# Mutating a minibinder against a GNAT family N-acetyltransferase

The target, a GNAT family N-acetyltransferase from Bacilli (possibly one domain of it): MIKKNNNYGSYKISIDLDQKFIGLAHLTLNEKQPNEAEIGYMILPKYWGRGYGTGVANQLIEIASRLGLEKIQAIIDPENVASRKILSNQGFISEIVCEIDGLPGEILSKKL

The starting minibinder: MSFYRLLALQSGSKSPKEFIEIIKKYIQRQKEKGKSISKEEEELLDEFLEALEEEVREERARR

Predicted structure:
């Protein structure tokens, strides 16, 4: 389902059989907390509701675990109910809702 | 707004047209700050934008 190039940075999400582009993902290390990283993904609307968000989140968690990271964070729009549900189902806990870079934000985290 | 935050914030909450506008504003803001996205990241964003624009065109055709 998801093709990954390396341990860090941005990833292209595609369906292996058709090589069809469905979205983008990322995993970025926290320079101040070297055992922590931020993850995220963005899926084209036509592919929403098909489990791809859950699949991408699972693969990002697996990558973070293989890297030996202790904690990962995701930042979402507080109104993004779909992403919160996916992250919550994967064991993420909401830490804070606050303004981030001048925009509404919600930080969720998961211990690995 | 960082590239990573844009990716995390926009999945699942916006229409295709709204996504297009948010991504374009993000890119423009980076240029105004004198920052550049890597060529590889820019190509990925362009590919995402093209796919979104196709979705908008398809929606208009179906009405």
């Amino acid at each position: 389902m998801i093709k990954k190039n390396n341990n860090y940075g941005s990833y292209k999400i595609s369906i292996d059989l058709d090589q069809k582009f469905i979205g983008l993902a990322h995993l970025t290390l926290n320079e101040k907390q070297p055992n922590e990283a931020e993850i995220g993904y963005m899926i084209l609307p036509k592919y929403w509701g098909r489990g791809y968000g859950t699949g991408v989140a699972n693969q990002l968690i697996e990558i973070a675990s293989r890297l030996g990271l202790e904690k990962i964070q995701a930042i979402i729009d507080p109104e993004n109910v779909a992403s919160r549900k996916i992250l919550s189902n994967q064991g993420f806990i909401s830490e804070i809702v606050c303004e981030i870079d001048g925009l509404p934000g919600e930080i969720l985290s998961k211990k690995l | 707004m960082s590239f990573y935050r844009l990716l995390a914030l926009q999945s699942g909450s916006k229409s295709p047209k709204e996504f297009i506008e948010i991504i374009k504003k993000y890119i423009q803001r980076q240029k105004e700050k004198g920052k550049s996205i890597s060529k590889e990241e820019e190509e990925l964003l362009d590919e995402f934008l093209e796919a979104l624009e196709e979705e908008v065109r398809e929606e208009r055709a179906r009405r």

All structures and outcomes here are computed predictions, and none is confirmed by experiment.

## p.Leu44His + p.Phe48Val

This pair of mutations in the binder's third helix is expected to enhance affinity, and the mutant becomes the parent sequence. His44 keeps leucine's contacts with target Lys12 and Leu24. The smaller Val48 still meets target Phe21, Leu24 and Met42, but no longer Gly23, Ile43 or Leu44. Binder Arg5 gains a salt bridge to target Asp101, so reduced bulk may let the binder settle differently.

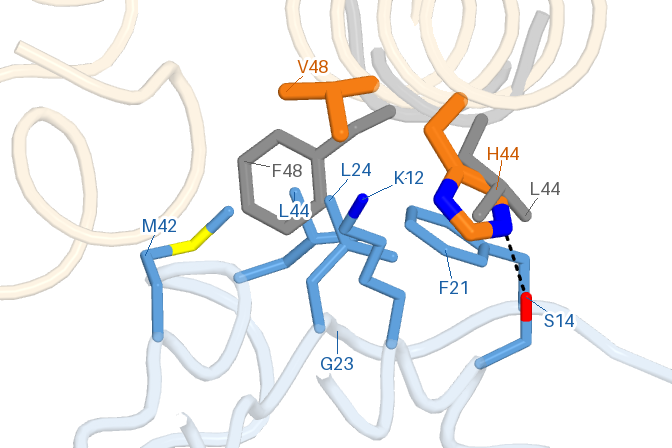
The p.Leu44His + p.Phe48Val sites near target Lys12, Phe21, Leu24 and Met42, with old side chains gray, new ones orange and target residues blue. Only one of the repeated predictions is pictured each time, with dashes for its possible hydrogen bonds; the discussion ignores those that don't recur across predictions.

## p.Pro16Leu + p.Glu55Phe

The mutant underperforms badly in silico. Leu16 touches target Pro45, as proline does. Phe55 rests against target Pro45 and Lys46 but cannot reproduce glutamate's hydrogen bond to the Lys46 backbone. Losing that bond, or proline's rigidity, could be responsible.

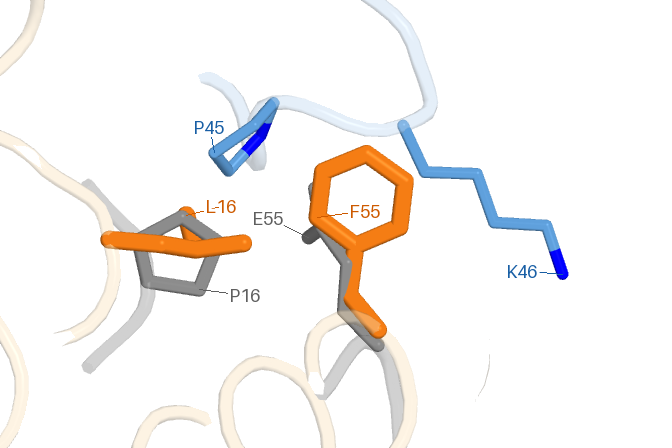
The p.Pro16Leu + p.Glu55Phe sites beside target Pro45 and Lys46.

## p.Met1Ser + p.Glu40Arg + p.Leu45Val

These mutations are expected to enhance affinity and are carried forward. Ser1 gives up most of methionine's contact with target Asp101 and Leu103, and neither Arg40 nor Val45 holds the target steadily. Binder Leu7 newly reaches target Leu24, but the contacts offer little explanation for the gain.

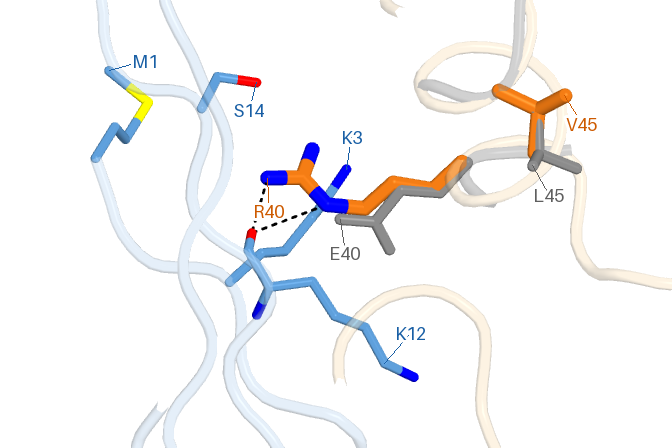
The p.Glu40Arg + p.Leu45Val sites, with target Lys3, Lys12 and Ser14.

## p.Ser1Lys + p.Ala8Leu + p.Leu9Arg

Against the updated parent sequence, this mutant underperforms in silico. Lys1 makes no lasting contact, while Leu8 trades target Ile75 for Tyr41, Ile76 and Asn80. Arg9 hydrogen-bonds to the backbone of target Ile100, Leu103 and Pro104, but loses leucine's packing against Ile75 and Ile100. A charge may suit this greasy patch poorly.

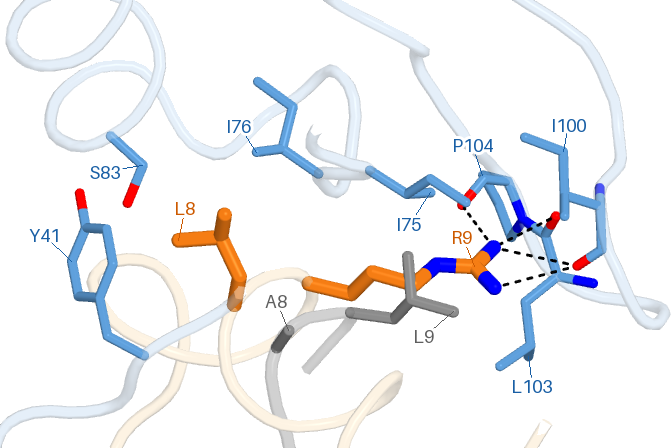
The p.Ala8Leu + p.Leu9Arg sites among target Tyr41, Ile75, Ile100 and Leu103.

## p.Tyr4Leu + p.Phe19Gln

Predicted affinity is essentially unchanged, so the parent sequence stays. Leu4 keeps target Leu24 and His26 and exchanges Lys12 for Ser10. Gln19 only grazes target Met42, where phenylalanine packs. In the binder's loop, Ser11 gains a hydrogen bond to the target Ile43 backbone and Lys14 a salt bridge to target Asp77, perhaps offsetting packing lost along the first helix.

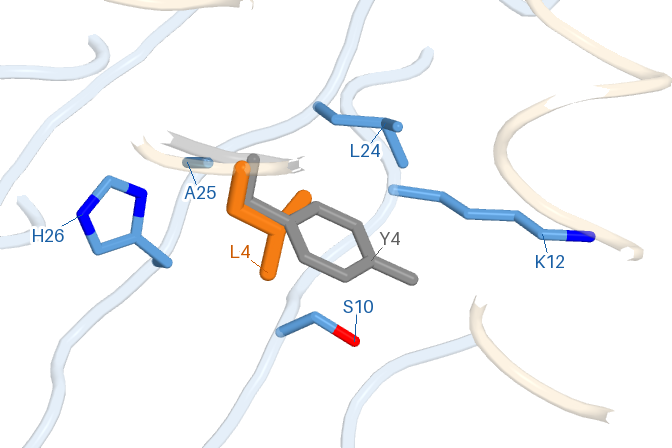
The p.Tyr4Leu site near target Ser10, Lys12, Leu24 and His26.

## p.Gly12Ser + p.Val48Tyr

A large reduction in affinity is expected. Ser12, like glycine, only brushes target Trp48. Tyr48 extends beyond valine's contacts to target Gly23, Ile43 and Leu44, and hydrogen-bonds to the Ile43 backbone. However, the binder shifts, and its Phe3 and Leu7 leave target Leu24. The ring may win local contacts at the expense of the overall fit.

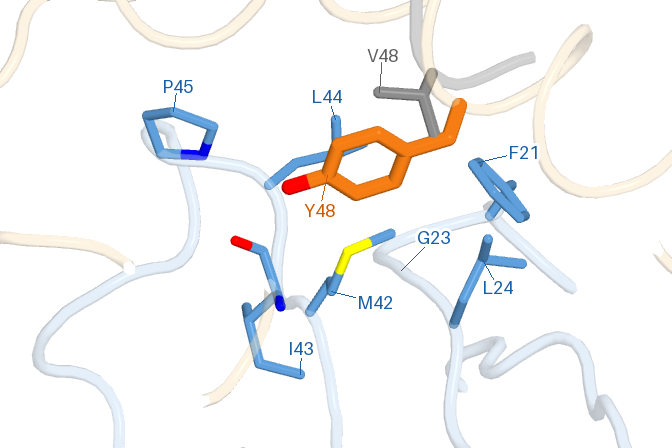
The p.Val48Tyr site against target Phe21, Leu24, Met42 and Ile43.

## p.Arg5Thr + p.Leu7Phe + p.Leu9Trp

This combination underperforms in silico. Thr5 hydrogen-bonds to target Glu38 but gives up arginine's salt bridges with Glu38 and Asp101. Phe7 keeps leucine's partners, target Leu24 and Met42, and Trp9 spreads further, onto target Ile76, Asp77, Pro104 and Gly105. The extra surface may not repay the lost charge pairing.

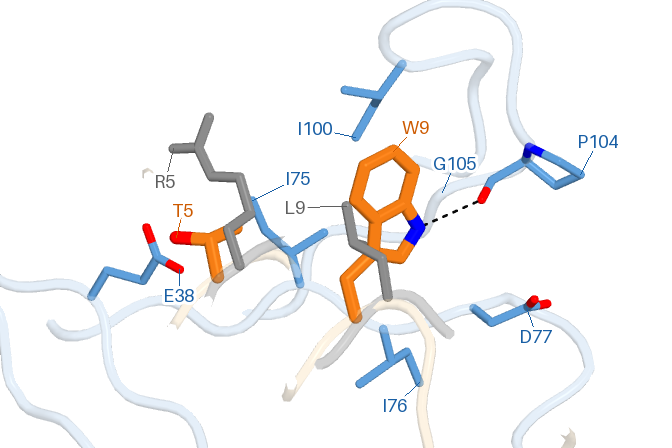
The p.Arg5Thr + p.Leu9Trp sites near target Glu38, Ile75, Asp77 and Pro104.

## p.Phe19Gln + p.Arg63Gln

The mutant outperforms in silico and becomes the parent sequence. Binder position 63 has no steady target contact before or after. Gln19 again loosens its hold on target Met42, while the Ser11 and Lys14 bonds to target Ile43 and Asp77 reappear. Binder Arg40 also hydrogen-bonds to target Ser10. Both Gln19 mutants show the loop bonds, suggesting that removing the ring helps the loop settle, though neither isolates the mutation.

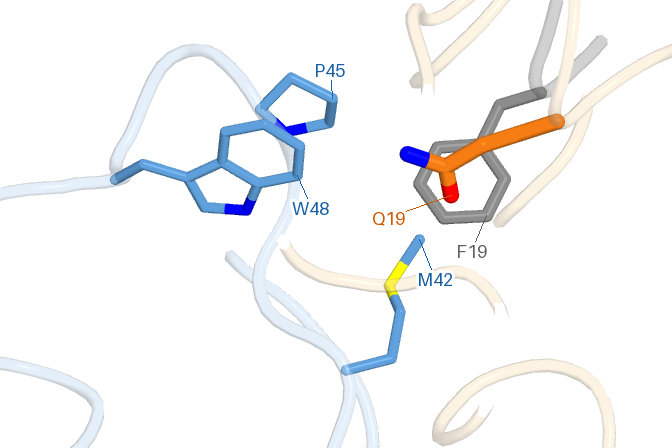
The p.Phe19Gln site near target Met42, Pro45 and Trp48.

## p.Ser13Gly + p.Val48Tyr

Together, these mutations are expected to reduce affinity. Gly13 lacks the hydroxyl with which serine bonds to target Asp77. Tyr48 again reaches the target Ile43 backbone, while binder Ala8 and Leu9 lose target Gly40 and Ile100, respectively. Bulk in the third helix may be disturbing the first.

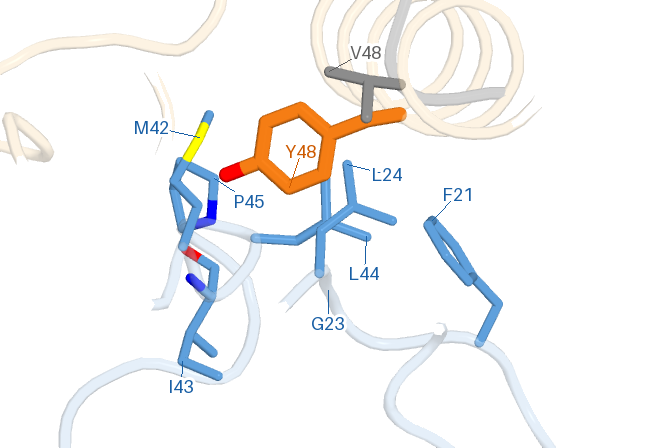
The p.Val48Tyr site beside target Phe21, Gly23, Ile43 and Leu44.

## p.Lys39Glu + p.His44Glu + p.Glu55Gln

In silico, this mutant underperforms the parent sequence. Binder position 39 stays out of steady contact. Glu44 retains target Leu24 but loses histidine's contact with Lys12, despite the opposite charges. Gln55 preserves glutamate's contacts with target Pro45 and Lys46, though a neutral amide probably attracts that lysine less.

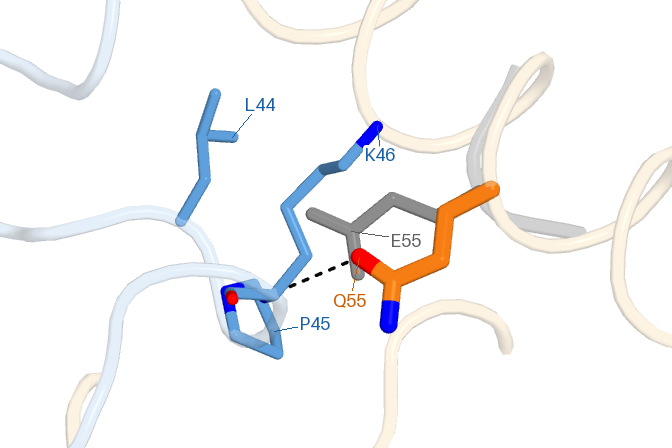
The p.Glu55Gln site near target Leu44, Pro45 and Lys46.

## p.Leu6Arg + p.Glu55Gln

Affinity is expected to fall. Arg6 replaces a glancing contact with target Leu103 by a hydrogen bond to the Asp101 backbone. Gln55 again keeps its contacts without the charge. Binder Ala8 loses target Gly40, and Ser11 loses its bond to target Ile43, which may outweigh the new bond.

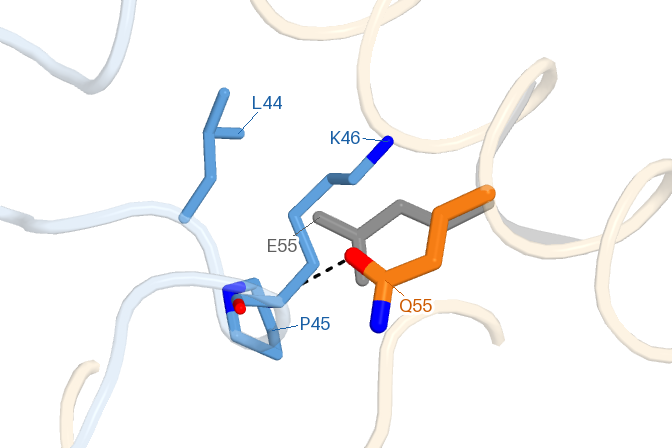
The p.Glu55Gln site facing target Pro45 and Lys46.

## p.Leu6Arg + p.Gly12Ser + p.Glu55Gln

This mutant underperforms by a wide margin in silico. Arg6 bonds to the target Asp101 backbone, and Gln55 holds target Lys46 but slips off Pro45. Ser12 adds a hydrogen bond to target Asp77, yet binder Leu7, Ala8 and Leu9 each lose packing. Only p.Gly12Ser separates this mutant from the previous one, so it appears to deepen the loss, perhaps because the loop needs glycine's flexibility.

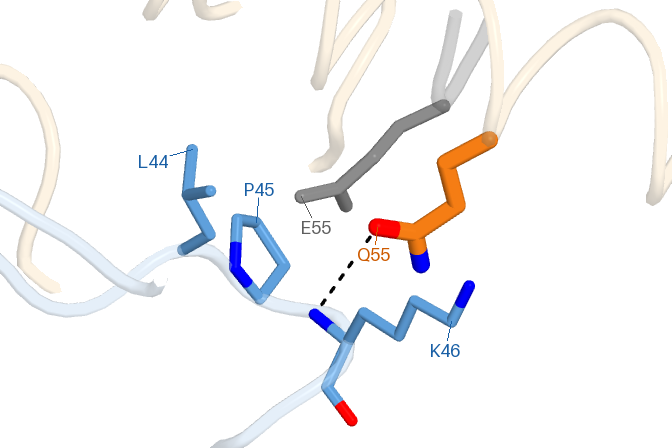
The p.Glu55Gln site, with target Leu44, Pro45 and Lys46.

## p.Tyr4Leu + p.Gly12Ser + p.Val48Tyr

Reduced affinity is predicted. Leu4 keeps target Ser10 and His26 but cannot make tyrosine's hydrogen bond to Ser10. Ser12 leans on target Trp48, and Tyr48 again spreads toward target Ile43 as binder Ala8 and Leu9 lose contacts. Every Tyr48 mutant underperforms, although each also alters the loop.

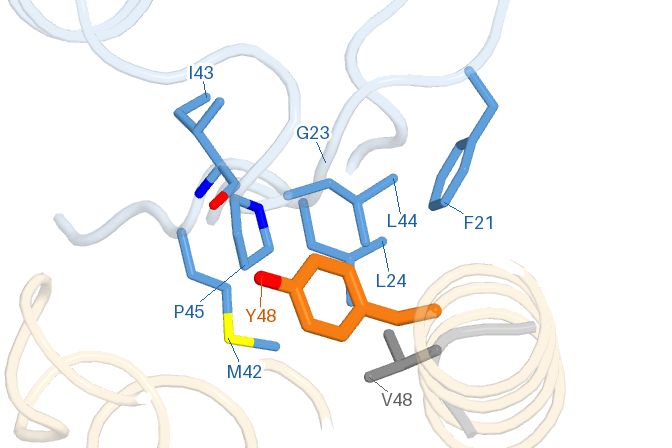
The p.Val48Tyr site among target Phe21, Leu24, Met42 and Ile43.

## p.Leu6Ile + p.Ser13Ala + p.Lys14Phe

This set is expected to reduce affinity sharply. Ile6 sits more closely against target Asp101 and Leu103 than leucine does. Ala13 and Phe14, however, forfeit the hydrogen bond and salt bridge to target Asp77. Leaving that carboxylate beside nonpolar side chains is the likeliest cost.

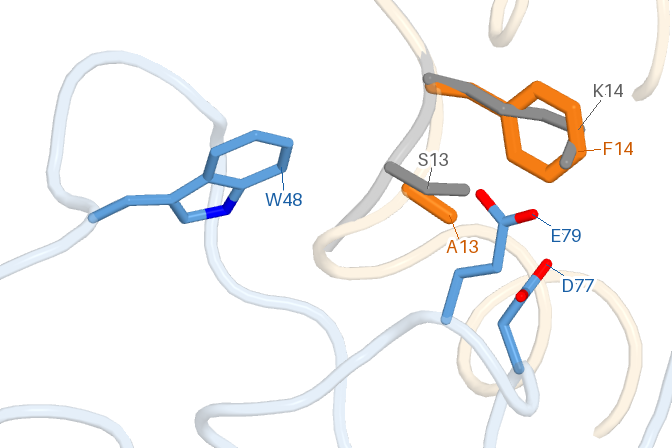
The p.Ser13Ala + p.Lys14Phe sites near target Trp48, Asp77 and Glu79.

## p.Leu6Arg + p.Leu9Ile

The pair underperforms in silico. Arg6 again finds the target Asp101 backbone. Ile9 keeps target Ile75 and Leu103 and adds Ile76 and a backbone hydrogen bond with Asp77, but loses Ile100. Leucine's shape may fit better, although Arg6 has also appeared only in underperforming mutants.

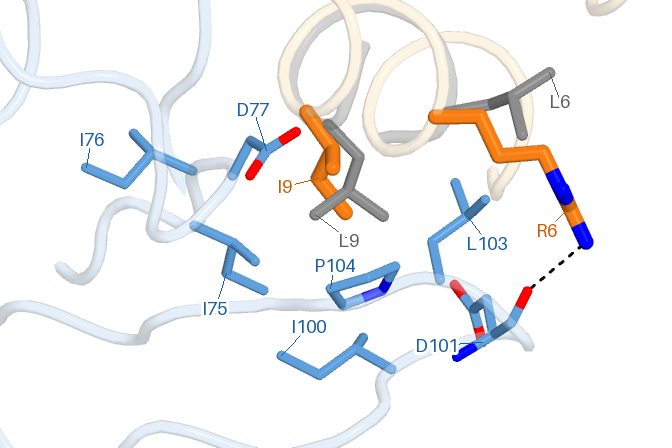
The p.Leu6Arg + p.Leu9Ile sites near target Ile75, Asp77, Asp101 and Leu103.

## p.Ser13Gly + p.Glu55Gln

Here too, affinity is expected to decrease. Gly13 drops the hydrogen bond to target Asp77, while Gln55 keeps glutamate's contacts. Binder Ser11 and Arg40 lose their bonds to target Ile43 and Ser10, respectively. A looser loop and weaker attraction to target Lys46 could both contribute.

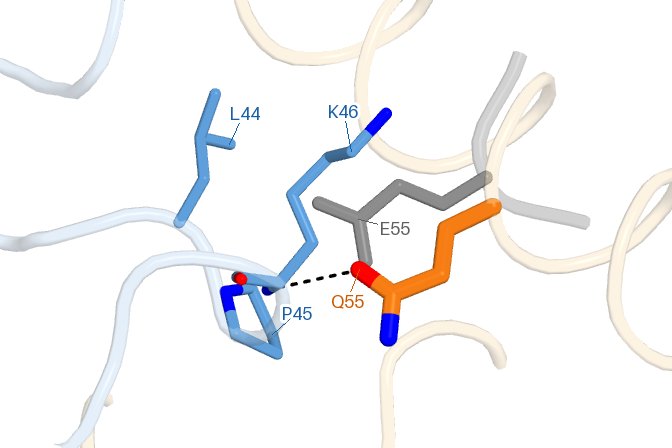
The p.Glu55Gln site next to target Pro45 and Lys46.

## p.Ala8Ser + p.Leu9Ile + p.Ser11Leu

These mutations underperform in silico. Ser8 exchanges packing on target Gly40 for a bond to the Tyr41 backbone. Ile9 retains only target Ile75. Leu11 abandons serine's contacts with target Met42, Ile43 and Asn80, so the loop probably loses an anchor.

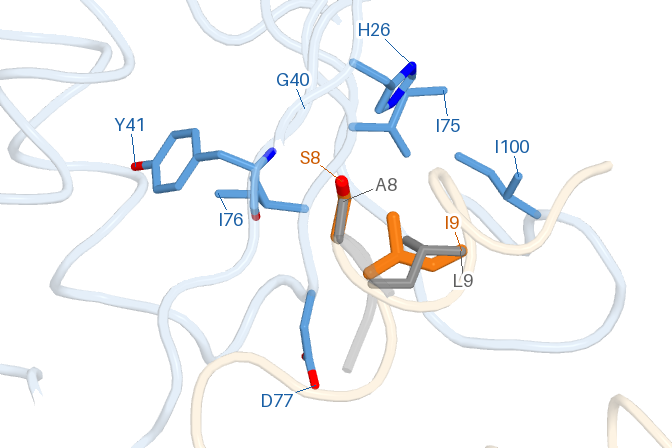
The p.Ala8Ser + p.Leu9Ile sites near target Gly40, Tyr41 and Ile75.

## p.Arg5Lys + p.Ala51Ser + p.Glu55Asp

Although conservative, these mutations are expected to reduce affinity. Lys5 pairs with target Glu38 but not Asp101, and Ser51 keeps target Leu44 but loses Phe21. Asp55 forms a salt bridge with target Lys46, yet gives up the backbone bond and the packing on Pro45. Reach and shape seem to matter alongside charge.

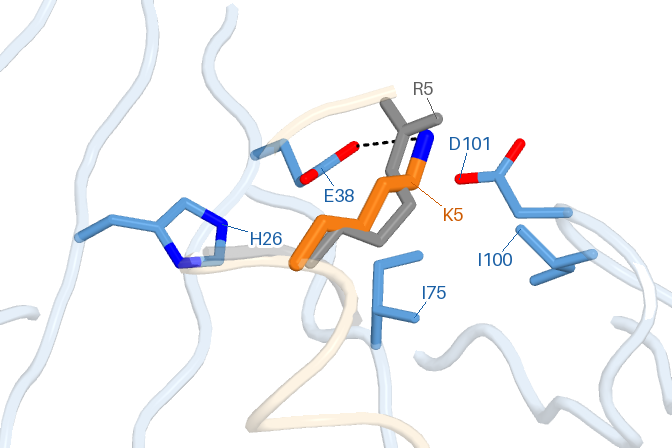
The p.Arg5Lys site near target Glu38 and Asp101.

## The final design

The best design carries p.Met1Ser + p.Phe19Gln + p.Glu40Arg + p.Leu44His + p.Leu45Val + p.Phe48Val + p.Arg63Gln. It far outperforms the start in silico, and its interface is predicted with confidence.

Its sequence: SSFYRLLALQSGSKSPKEQIEIIKKYIQRQKEKGKSISKREEEHVDEVLEALEEEVREERARQ

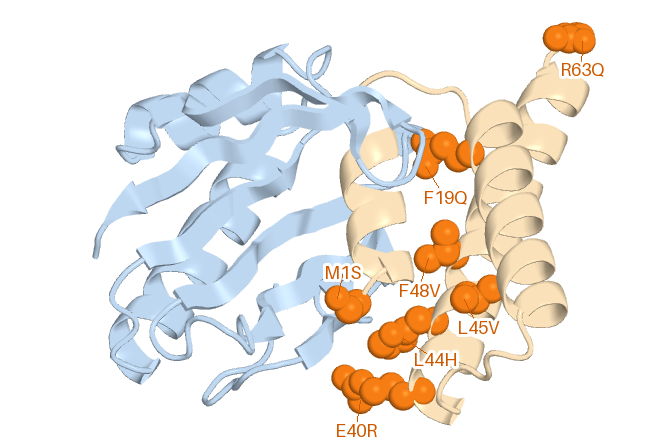
The whole final complex, with the target pale blue, the binder pale orange and side chains that differ from the start as orange spheres.

## What this target wants from a binder

The mutations come in groups, so most preferences at single positions are inferences. In the binder's first helix, the predictions favor Tyr4 bonding to target Ser10, and Arg5 bridging target Glu38 and Asp101. Compact nonpolar residues follow: Leu7 on target Leu24 and Met42, Ala8 on Gly40, and Leu9 on Ile75, Ile100 and Leu103.

In the loop, they favor glycine at position 12 between polar anchors: Ser11 for target Ile43 and Asn80, and Ser13 and Lys14 for target Asp77. Nearby, glutamine can replace the ring at binder position 19.

In the third helix, they favor His44, Val48, Ala51 and Leu52 over the surface formed by target Phe21, Leu24, Met42 and Leu44. Polar residues flank this patch, with Arg40 meeting target Ser10, Glu47 meeting Lys12, and Glu55 and Glu58 meeting Lys46.

The predictions argue against tyrosine at binder position 48, arginine at 6, serine at 12, nonpolar replacements for the loop's anchors, and exchanging Arg5, Leu9 or Glu55. Extra contacts at one position often come with losses elsewhere, so each mutation is best judged across the whole interface.